# Substitutions in an antibody Fv designed against a Prevotellaceae demethylase

The target is a demethylase from Prevotellaceae: METVENEKGFRVLKIDRTELLSKTARFGAVGVCDRCGHTPHTGYYVAVLNYWLCPACFRNWYQDAEHYEEDLAYEEKKYRSYRKLFTSADQEEQE

The starting Fv, numbered sequentially along each chain, is: VH: EVQLVESGGGLVQPGGSLRLSCAASGFTLDHNRTHWVRQAPGKGLEWVGWINEFIGKTDYADSVKGRFTISADTSKNTAYLQMNSLRAEDTAVYYCAREYQAREYWGQGTLVTVSS VL: DIQMTQSPSSLSASVGDRVTITCRASQDINDFLAWYQQKPGKAPKLLIYSADILRSGVPSRFSGSGSGTDFTLTISSLQPEDFATYYCQQAFGGSWTFGQGTKVEIK

This is the structural model for those sequences.
Amino acid sequence: METVENEKGFRVLKIDRTELLSKTARFGAVGVCDRCGHTPHTGYYVAVLNYWLCPACFRNWYQDAEHYEEDLAYEEKKYRSYRKLFTSADQEEQE
Amino acid sequence: EVQLVESGGGLVQPGGSLRLSCAASGFTLDHNRTHWVRQAPGKGLEWVGWINEFIGKTDYADSVKGRFTISADTSKNTAYLQMNSLRAEDTAVYYCAREYQAREYWGQGTLVTVSS
Amino acid sequence: DIQMTQSPSSLSASVGDRVTITCRASQDINDFLAWYQQKPGKAPKLLIYSADILRSGVPSRFSGSGSGTDFTLTISSLQPEDFATYYCQQAFGGSWTFGQGTKVEIK
Repeated sequence: METVENEKGFRVLKIDRTELLSKTARFGAVGVCDRCGHTPHTGYYVAVLNYWLCPACFRNWYQDAEHYEEDLAYEEKKYRSYRKLFTSADQEEQE
Repeated sequence: EVQLVESGGGLVQPGGSLRLSCAASGFTLDHNRTHWVRQAPGKGLEWVGWINEFIGKTDYADSVKGRFTISADTSKNTAYLQMNSLRAEDTAVYYCAREYQAREYWGQGTLVTVSS
Repeated sequence: DIQMTQSPSSLSASVGDRVTITCRASQDINDFLAWYQQKPGKAPKLLIYSADILRSGVPSRFSGSGSGTDFTLTISSLQPEDFATYYCQQAFGGSWTFGQGTKVEIK
């Protein structure tokens, strides 16, 4: 899982399908793009949407997306909660 | 400015059918879901169902499952509620609500009256 | 199937009062809870989402708290325009369930 820097300042994580399934399948994740339903090898979690998107759907959304100040609190809350799913699993494994 | 307008409400006999529309206007939206919510006279809010407009996935409340169908035409930026086998208990104001990023928009509602 | 139980069903209060409305979910819904205000003849108005995030343009006298199964809407100093019906709503798992509503009336 890697942070994706972008000029619009959205909180985005690049997550391969294999890692997504290994960490979140027990919470009902099926590893499909939340917009088009395809099963990409690589996808992007977009916190302001609370979606994991394939590269094409991420690009299409990003092209016209605006980063509103009203959305920042929701985005940050979802971003931190989502990252905890991966961090908690790693900590349990290392103990 | 984003605006939602429901239409298609009216008087219909029990057992009849009616189709409601929820048209978005203003500019193109990137939607998560469109929901239908109803409110019987003097009663609370009741969720009817939703559609993910991009993949066509739907879900429904048990009270309407098998009788109501939600669909969308993304080229017209419009969602639909097809209501079949209508009952007196379906009498309500019907609202649509649409998600846009972390925000949510509601229409003004359209009245459906099911009566002999 | 997630049930939402609001308490109380109605209350009477005076301008300036602190008002508290509670909502209980039948299962853990994390923070997937919203609060709505509705006045007669109008569509519901979103006040709070994700349990504690205030919608833009909503007065700061409104606040939300809770997670899991127990949630609270608080109005710190009731104003004349706050007499309305309030609904909680869960959004866990994509379906919605509303509480039965709480009518706030002038004393």

All structures and changes in binding described here are computational predictions, not measurements.

Variant 1. The starting design, the first template, receives phenylalanine in place of VH Tyr100, tyrosine in place of VH Gln101, phenylalanine in place of VL Tyr49 and aspartate in place of VL Arg55. Gln101, in CDR-H3, hydrogen-bonds to target Asp71 and the Glu66 backbone, while framework Tyr49 rests against target Tyr74. Computed binding goes down sharply. No reliable binding geometry emerges, possibly because an aromatic ring cannot reproduce the glutamine's hydrogen bonds.

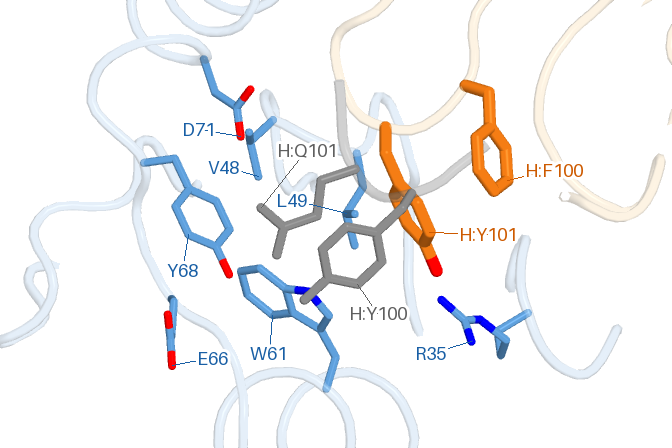
Tyrosine in place of VH Gln101 and phenylalanine in place of VH Tyr100 (old side chains gray, new orange), with target Leu49, Glu66, Tyr68 and Asp71 (blue). The close-ups each come from a single predicted structure, whose polar contacts are dashed; only those that persist from model to model count as bonds in the text.

Variant 2. Valine is placed at VH Ile55, glycine at VH Ala102, isoleucine at VH Arg103 and leucine at VL Asp31. The first two original residues touch target Cys36 and Tyr74, respectively; Arg103 pairs with target Asp71, and Asp31 with target Lys77 and Lys78. The predicted effect is strongly negative. The complex is too uncertain to assign contacts, but exchanging two charged partners for hydrocarbon is a likely cost.

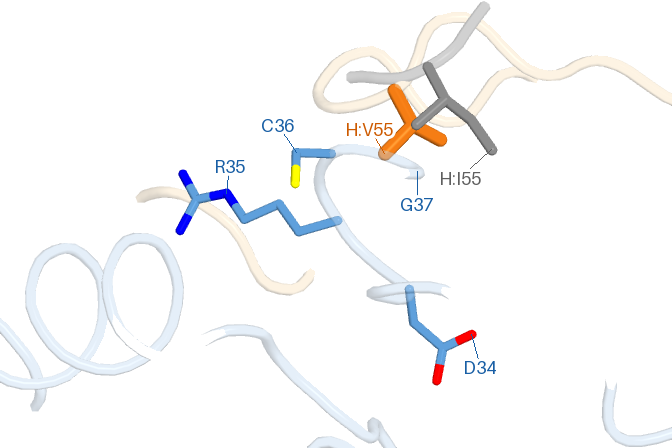
Valine in place of VH Ile55, overlaid on the template's pose, with target Arg35 and Cys36.

Variant 3. VH takes serine in place of Asp30, aspartate in place of Phe54, proline in place of Ala102 and lysine in place of Arg103. Asp30 and Phe54 both engage target Arg35, while Ala102 and Arg103 meet target Asp71. The variant scores far below the template and has no dependable docking position. Lost packing around Arg35 or a proline-constrained CDR-H3 could be responsible.

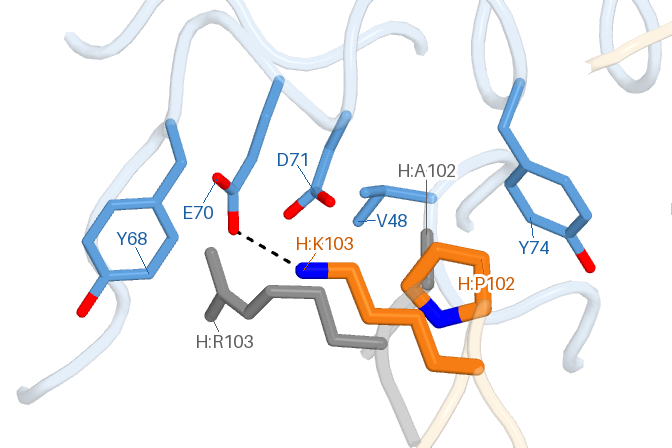
Lysine in place of VH Arg103 and proline in place of VH Ala102, with target Glu70, Asp71 and Tyr74.

Variant 4. Tryptophan in place of VH Gln101 accompanies isoleucine in place of VL Ser50. The glutamine lies against target Leu49 and bonds to Asp71; the CDR-L2 serine touches target Tyr74 and hydrogen-bonds to Lys77. The pair is expected to hurt greatly. The Fv cannot be placed with confidence, perhaps because bulkier, more hydrophobic side chains fit poorly where polar ones made hydrogen bonds.

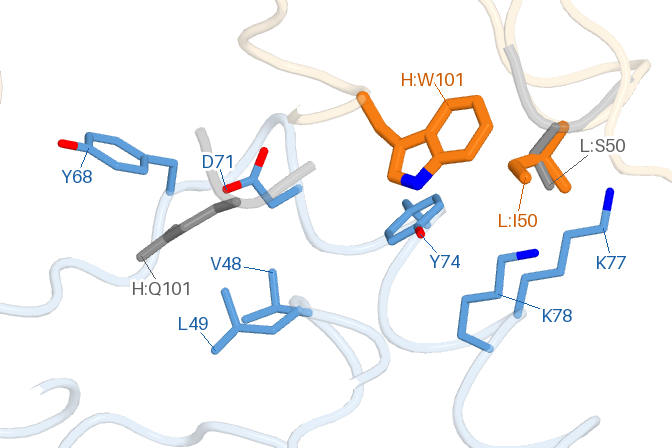
Tryptophan in place of VH Gln101 and isoleucine in place of VL Ser50, overlaid on the template's pose, with target Leu49, Asp71, Tyr74 and Lys77.

Variant 5. The substitutions are threonine in place of VH Asp30, leucine in place of VH Asn32, methionine in place of VH Ala102 and glutamate in place of VL Asp31. The original residues' target partners include Arg35, Tyr51, Tyr74 and Lys77, respectively. Computed binding falls steeply, leaving the interface unresolved. Methionine may crowd the alanine's site, although any of the four changes could contribute.

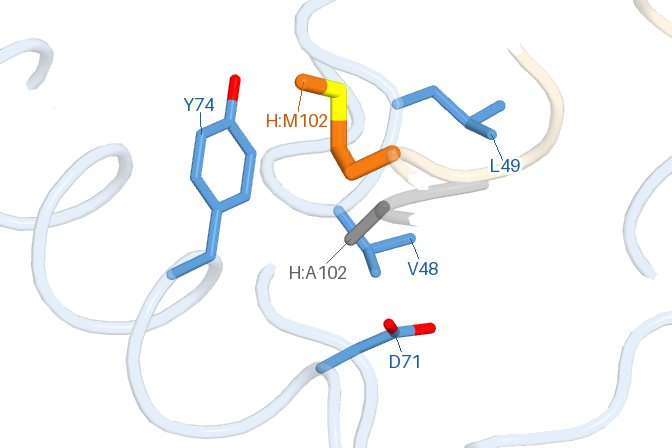
Methionine in place of VH Ala102, with target Asp71 and Tyr74.

Variant 6. VH receives asparagine in place of Ile55, which contacts target Cys36 from CDR-H2, and glutamine in place of Tyr100, which grazes target Tyr68. The predicted effect is positive, and this becomes the template. Asn55 hydrogen-bonds to the backbone of target Arg35, Gln100 makes no lasting contact, and VH Asp30 loses its salt bridge to Arg35. An amide may suit the exposed backbone of this target loop better than a hydrocarbon, though neither substitution is tested alone.

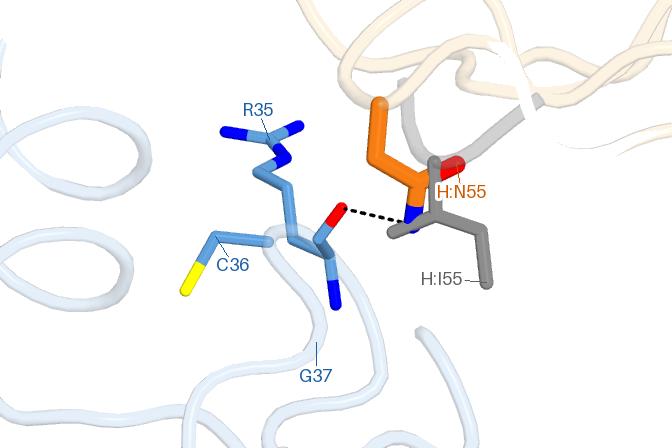
Asparagine in place of VH Ile55, with target Arg35, Cys36 and Gly37.

Variant 7. CDR-H1 takes aspartate in place of VH Leu29 and tyrosine in place of VH His31; CDR-L3 takes threonine in place of VL Gly93 and alanine in place of VL Ser95. Of the originals, only Leu29 reaches the target, brushing Asp64. The variant scores above the template and replaces it. Tyr31 nestles among target Arg35, Leu53, Cys57 and Trp61, hydrogen-bonding to Arg35, Asn60 and the backbone of Cys57 and Trp61. VH Asp30 regains its salt bridge, and VH Asn52 bonds to the target Arg35 backbone. The tyrosine's ring and hydroxyl plausibly contribute, but indirect effects of the other substitutions cannot be excluded.

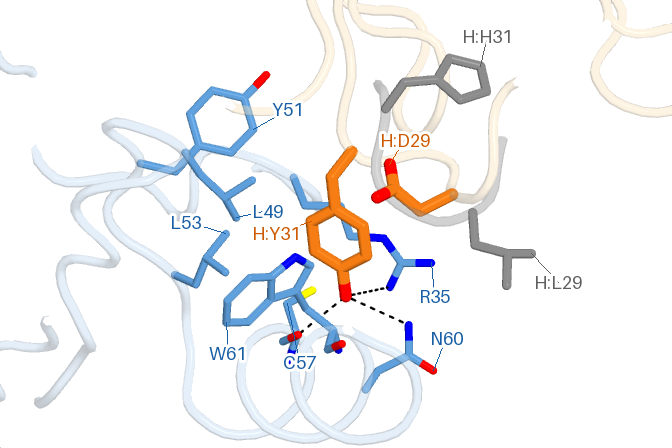
Tyrosine in place of VH His31 and aspartate in place of VH Leu29, with target Arg35, Cys57, Asn60 and Trp61.

Variant 8. VH carries threonine in place of Asn32 and serine in place of Arg103. The asparagine only skims target Tyr51, whereas the arginine lies along target Tyr68 and Glu70 and pairs with Asp71. These substitutions are expected to hurt badly, and they yield no trustworthy complex. Serine probably lacks the reach and charge that this acidic patch favors.

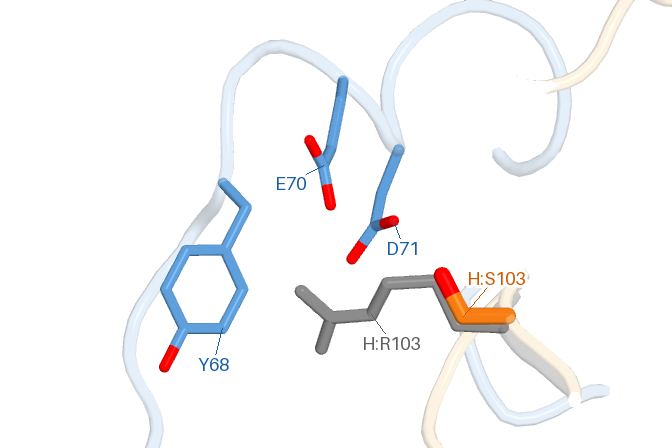
Serine in place of VH Arg103, overlaid on the template's pose, with target Tyr68, Glu70 and Asp71.

Variant 9. Arginine stands in place of both VH Asp29 and VH Phe54, with aspartate in place of VL Asn30 and tyrosine in place of VL Phe92. Only Phe54 has substantial contacts beforehand, covering target Arg35 and Cys36. Computed binding drops a long way. Arg29 gains a salt bridge to target Asp64, but Arg54 brings positive charge beside target Arg35, which loses its pairing with VH Asp30. Repulsion there likely outweighs the new bridge.

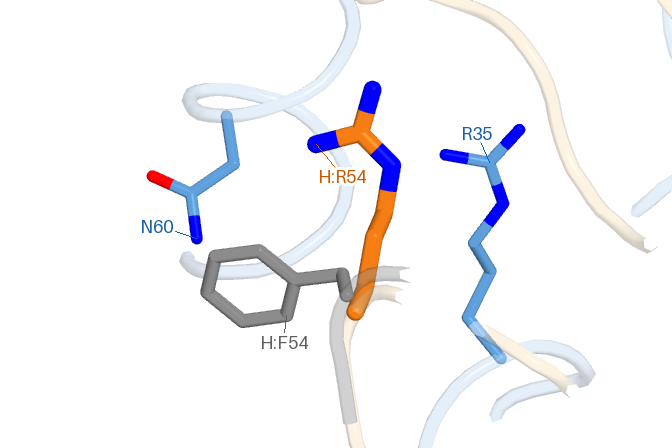
Arginine in place of VH Phe54, with the template overlaid on the variant's pose, and target Arg35 and Asn60.

Variant 10. This variant has glutamate in place of VH Asp30, phenylalanine in place of VH Tyr31, tyrosine in place of VL Phe32 and glutamate in place of VL Tyr49. Both VH originals engage target Arg35; the VL pair touch target Lys78 and Tyr74, respectively. It scores far below the template. The glutamates keep their predecessors' contacts, but Phe31 has no stable hold on the target, and VL Asp31 loses its bridge to Lys78. The missing hydroxyl may be what anchors a ring at VH position 31.

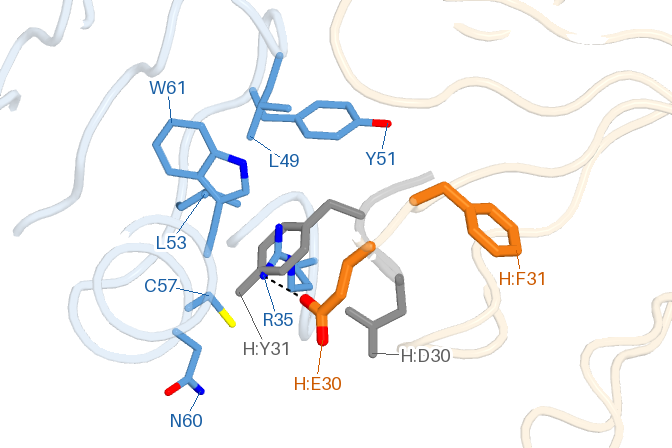
Phenylalanine in place of VH Tyr31 and glutamate in place of VH Asp30, with target Arg35, Asn60 and Trp61.

Variant 11. VH takes arginine in place of Tyr31 and aspartate in place of Asn32; VL takes valine in place of Ser50 and histidine in place of Phe92. Tyr31 spans target Arg35 and Trp61, and Ser50 meets target Tyr74 and Lys77. The predicted effect is negative. Asp32 hydrogen-bonds to target Tyr51 and Val50 keeps the serine's partners, but Arg31 finds none. Losing the tyrosine's contacts without a replacement at that position is a plausible cause.

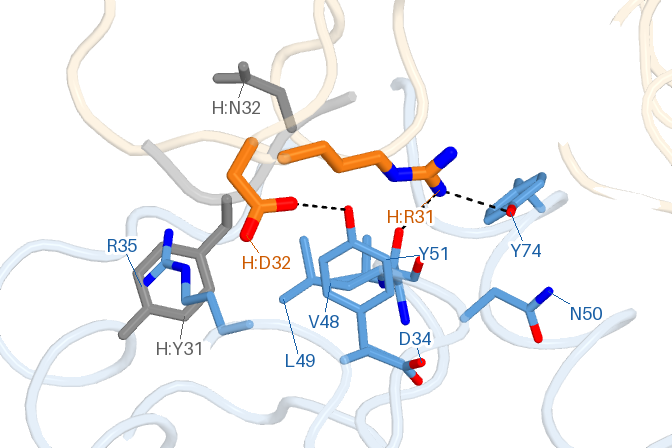
Arginine in place of VH Tyr31 and aspartate in place of VH Asn32, with target Arg35 and Tyr51.

Variant 12. Lysine in place of VH Arg33 is combined with aspartate in place of VL Ser50. The arginine lightly contacts target Asp34 and Tyr51, while the serine sits against target Tyr74 and bonds to Lys77. Computed binding goes down heavily, with no well-defined complex. Despite the nearby target lysines, a carboxylate may be poorly accommodated against the Tyr74 ring.

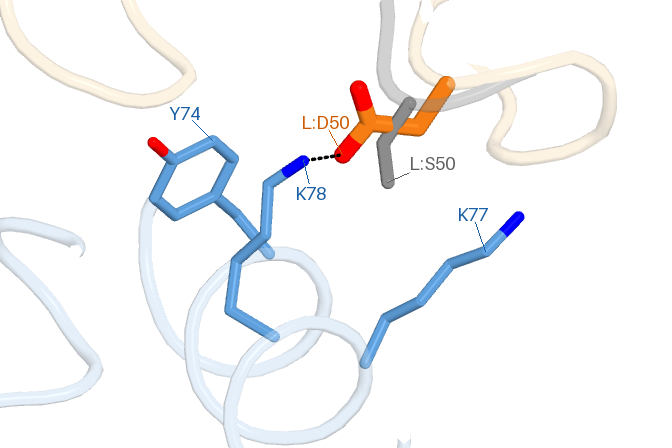
Aspartate in place of VL Ser50, with target Tyr74, Lys77 and Lys78.

Variant 13. Asparagine goes in place of VH Tyr31, which fills the site by target Arg35 and Trp61, and glutamate in place of VL Asp52, which pairs with target Lys77. The combination is expected to hurt severely. Its binding arrangement remains uncertain, so contacts cannot distinguish the loss of the ring from the lengthening of the acid.

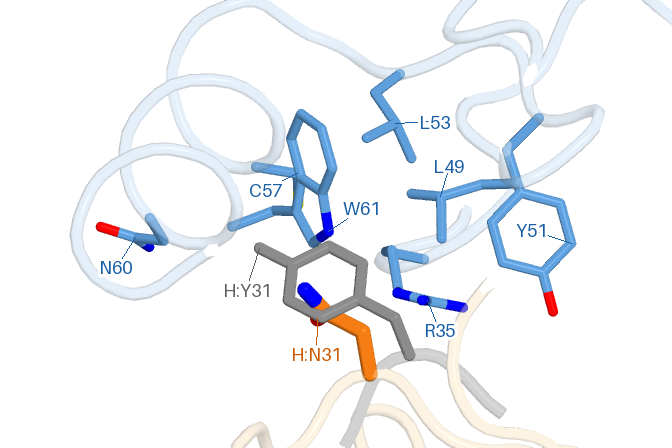
Asparagine in place of VH Tyr31, with target Arg35, Cys57 and Trp61.

Variant 14. VH receives threonine in place of Tyr31, proline in place of Arg33 and asparagine in place of Glu53, and VL receives tyrosine in place of Phe32. Tyr31 has its network around target Arg35, Arg33 and Glu53 make little or no contact, and Phe32 leans on target Lys78. Computed binding goes up, and the variant becomes the template. Thr31 fits against target Arg35 and Tyr51, and VL Tyr32 hydrogen-bonds to target Asn50. VH Thr28, Asp29 and Gln101 gain packing with target Asp64, Trp61 and Phe10, respectively. Threonine and proline may reseat CDR-H1 enough to offset the lost ring, though no substitution is isolated and VL Tyr32 also occurs in the unfavorable variant 10.

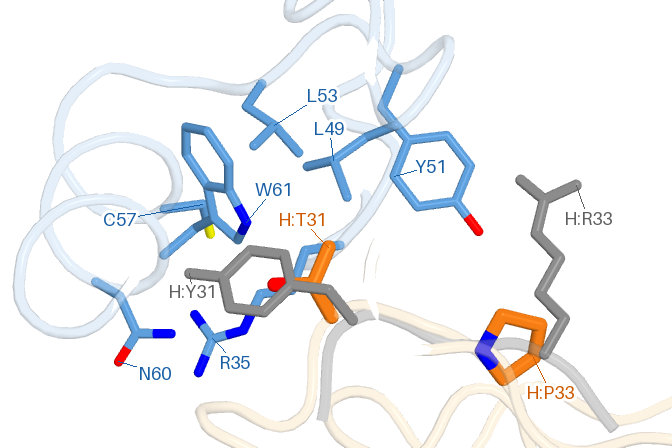
Threonine in place of VH Tyr31 and proline in place of VH Arg33, with target Arg35, Tyr51 and Trp61.

Variant 15. The substitutions are glutamate in place of VH Asp29, glycine in place of VH Asp30, leucine in place of VH Phe54 and arginine in place of VL Ser56. Asp29 touches target Trp61, Asp30 and Phe54 engage target Arg35, and Ser56 meets target Glu70. The predicted effect is large and negative. VL Arg55 and Arg56 both form salt bridges to Glu70, but Gly30 cannot pair with Arg35, and Leu54 no longer reaches target Cys36. A loosened hold on this target loop probably costs more than the new bridges return.

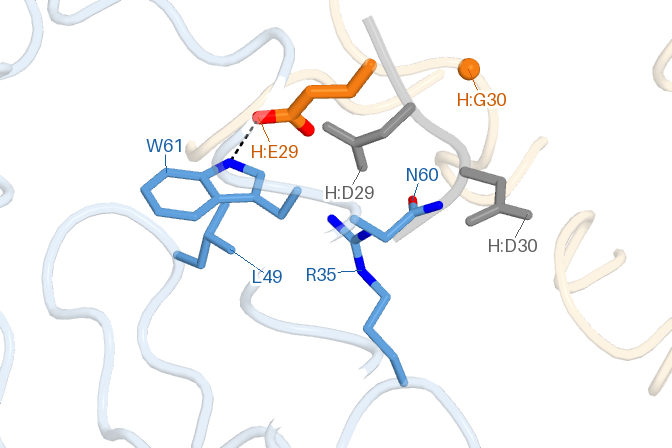
Glutamate in place of VH Asp29 and glycine in place of VH Asp30, with target Arg35 and Trp61.

The best design overall is variant 14, which also carries the substitutions of variants 6 and 7. Its predicted binding is far above that of the starting design, and its interface is modelled with confidence.

Its sequence is: VH: EVQLVESGGGLVQPGGSLRLSCAASGFTDDTNPTHWVRQAPGKGLEWVGWINNFNGKTDYADSVKGRFTISADTSKNTAYLQMNSLRAEDTAVYYCAREQQAREYWGQGTLVTVSS VL: DIQMTQSPSSLSASVGDRVTITCRASQDINDYLAWYQQKPGKAPKLLIYSADILRSGVPSRFSGSGSGTDFTLTISSLQPEDFATYYCQQAFTGAWTFGQGTKVEIK

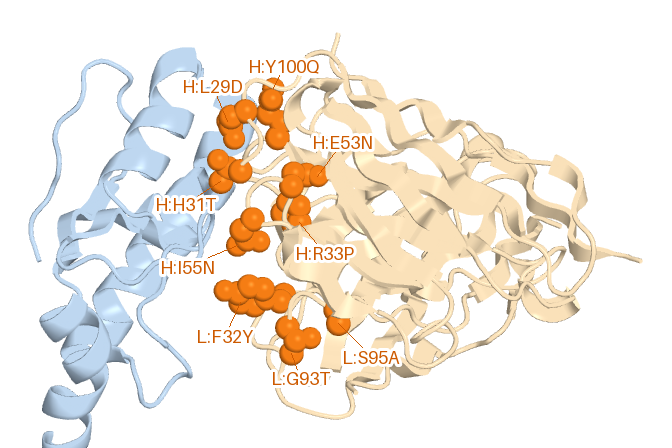
The final complex, with the target pale blue, the Fv pale orange and side chains that differ from the start as orange spheres.

The predictions favor a binder that holds both the target's Arg35 loop and its Glu70–Lys78 helical face. At the loop, they favor an acid at VH 30 to pair with Arg35, phenylalanine at VH 54 to cover Arg35 and Cys36, and asparagines at VH 52 and 55 to bond to the backbone. VH 31 fares best with a residue that stays against Arg35: tyrosine, or threonine in the company of VH Pro33.

At the helix, the favored CDR-H3 keeps VH Gln101 for hydrogen bonding and packing, a small VH Ala102 against target Asp71 and Tyr74, and VH Arg103 opposite target Glu70 and Asp71. VL Tyr49, Ser50 and Ile53 surround target Tyr74, while VL Asp31 and Asp52 complement the target's lysines.

The predictions disfavor aromatic bulk at VH 101, replacement of VH Arg103, charge at VH 54 or VL 50, and peripheral salt bridges gained at the expense of contacts with target Arg35. Because every variant combines substitutions, these preferences for individual positions remain inferences.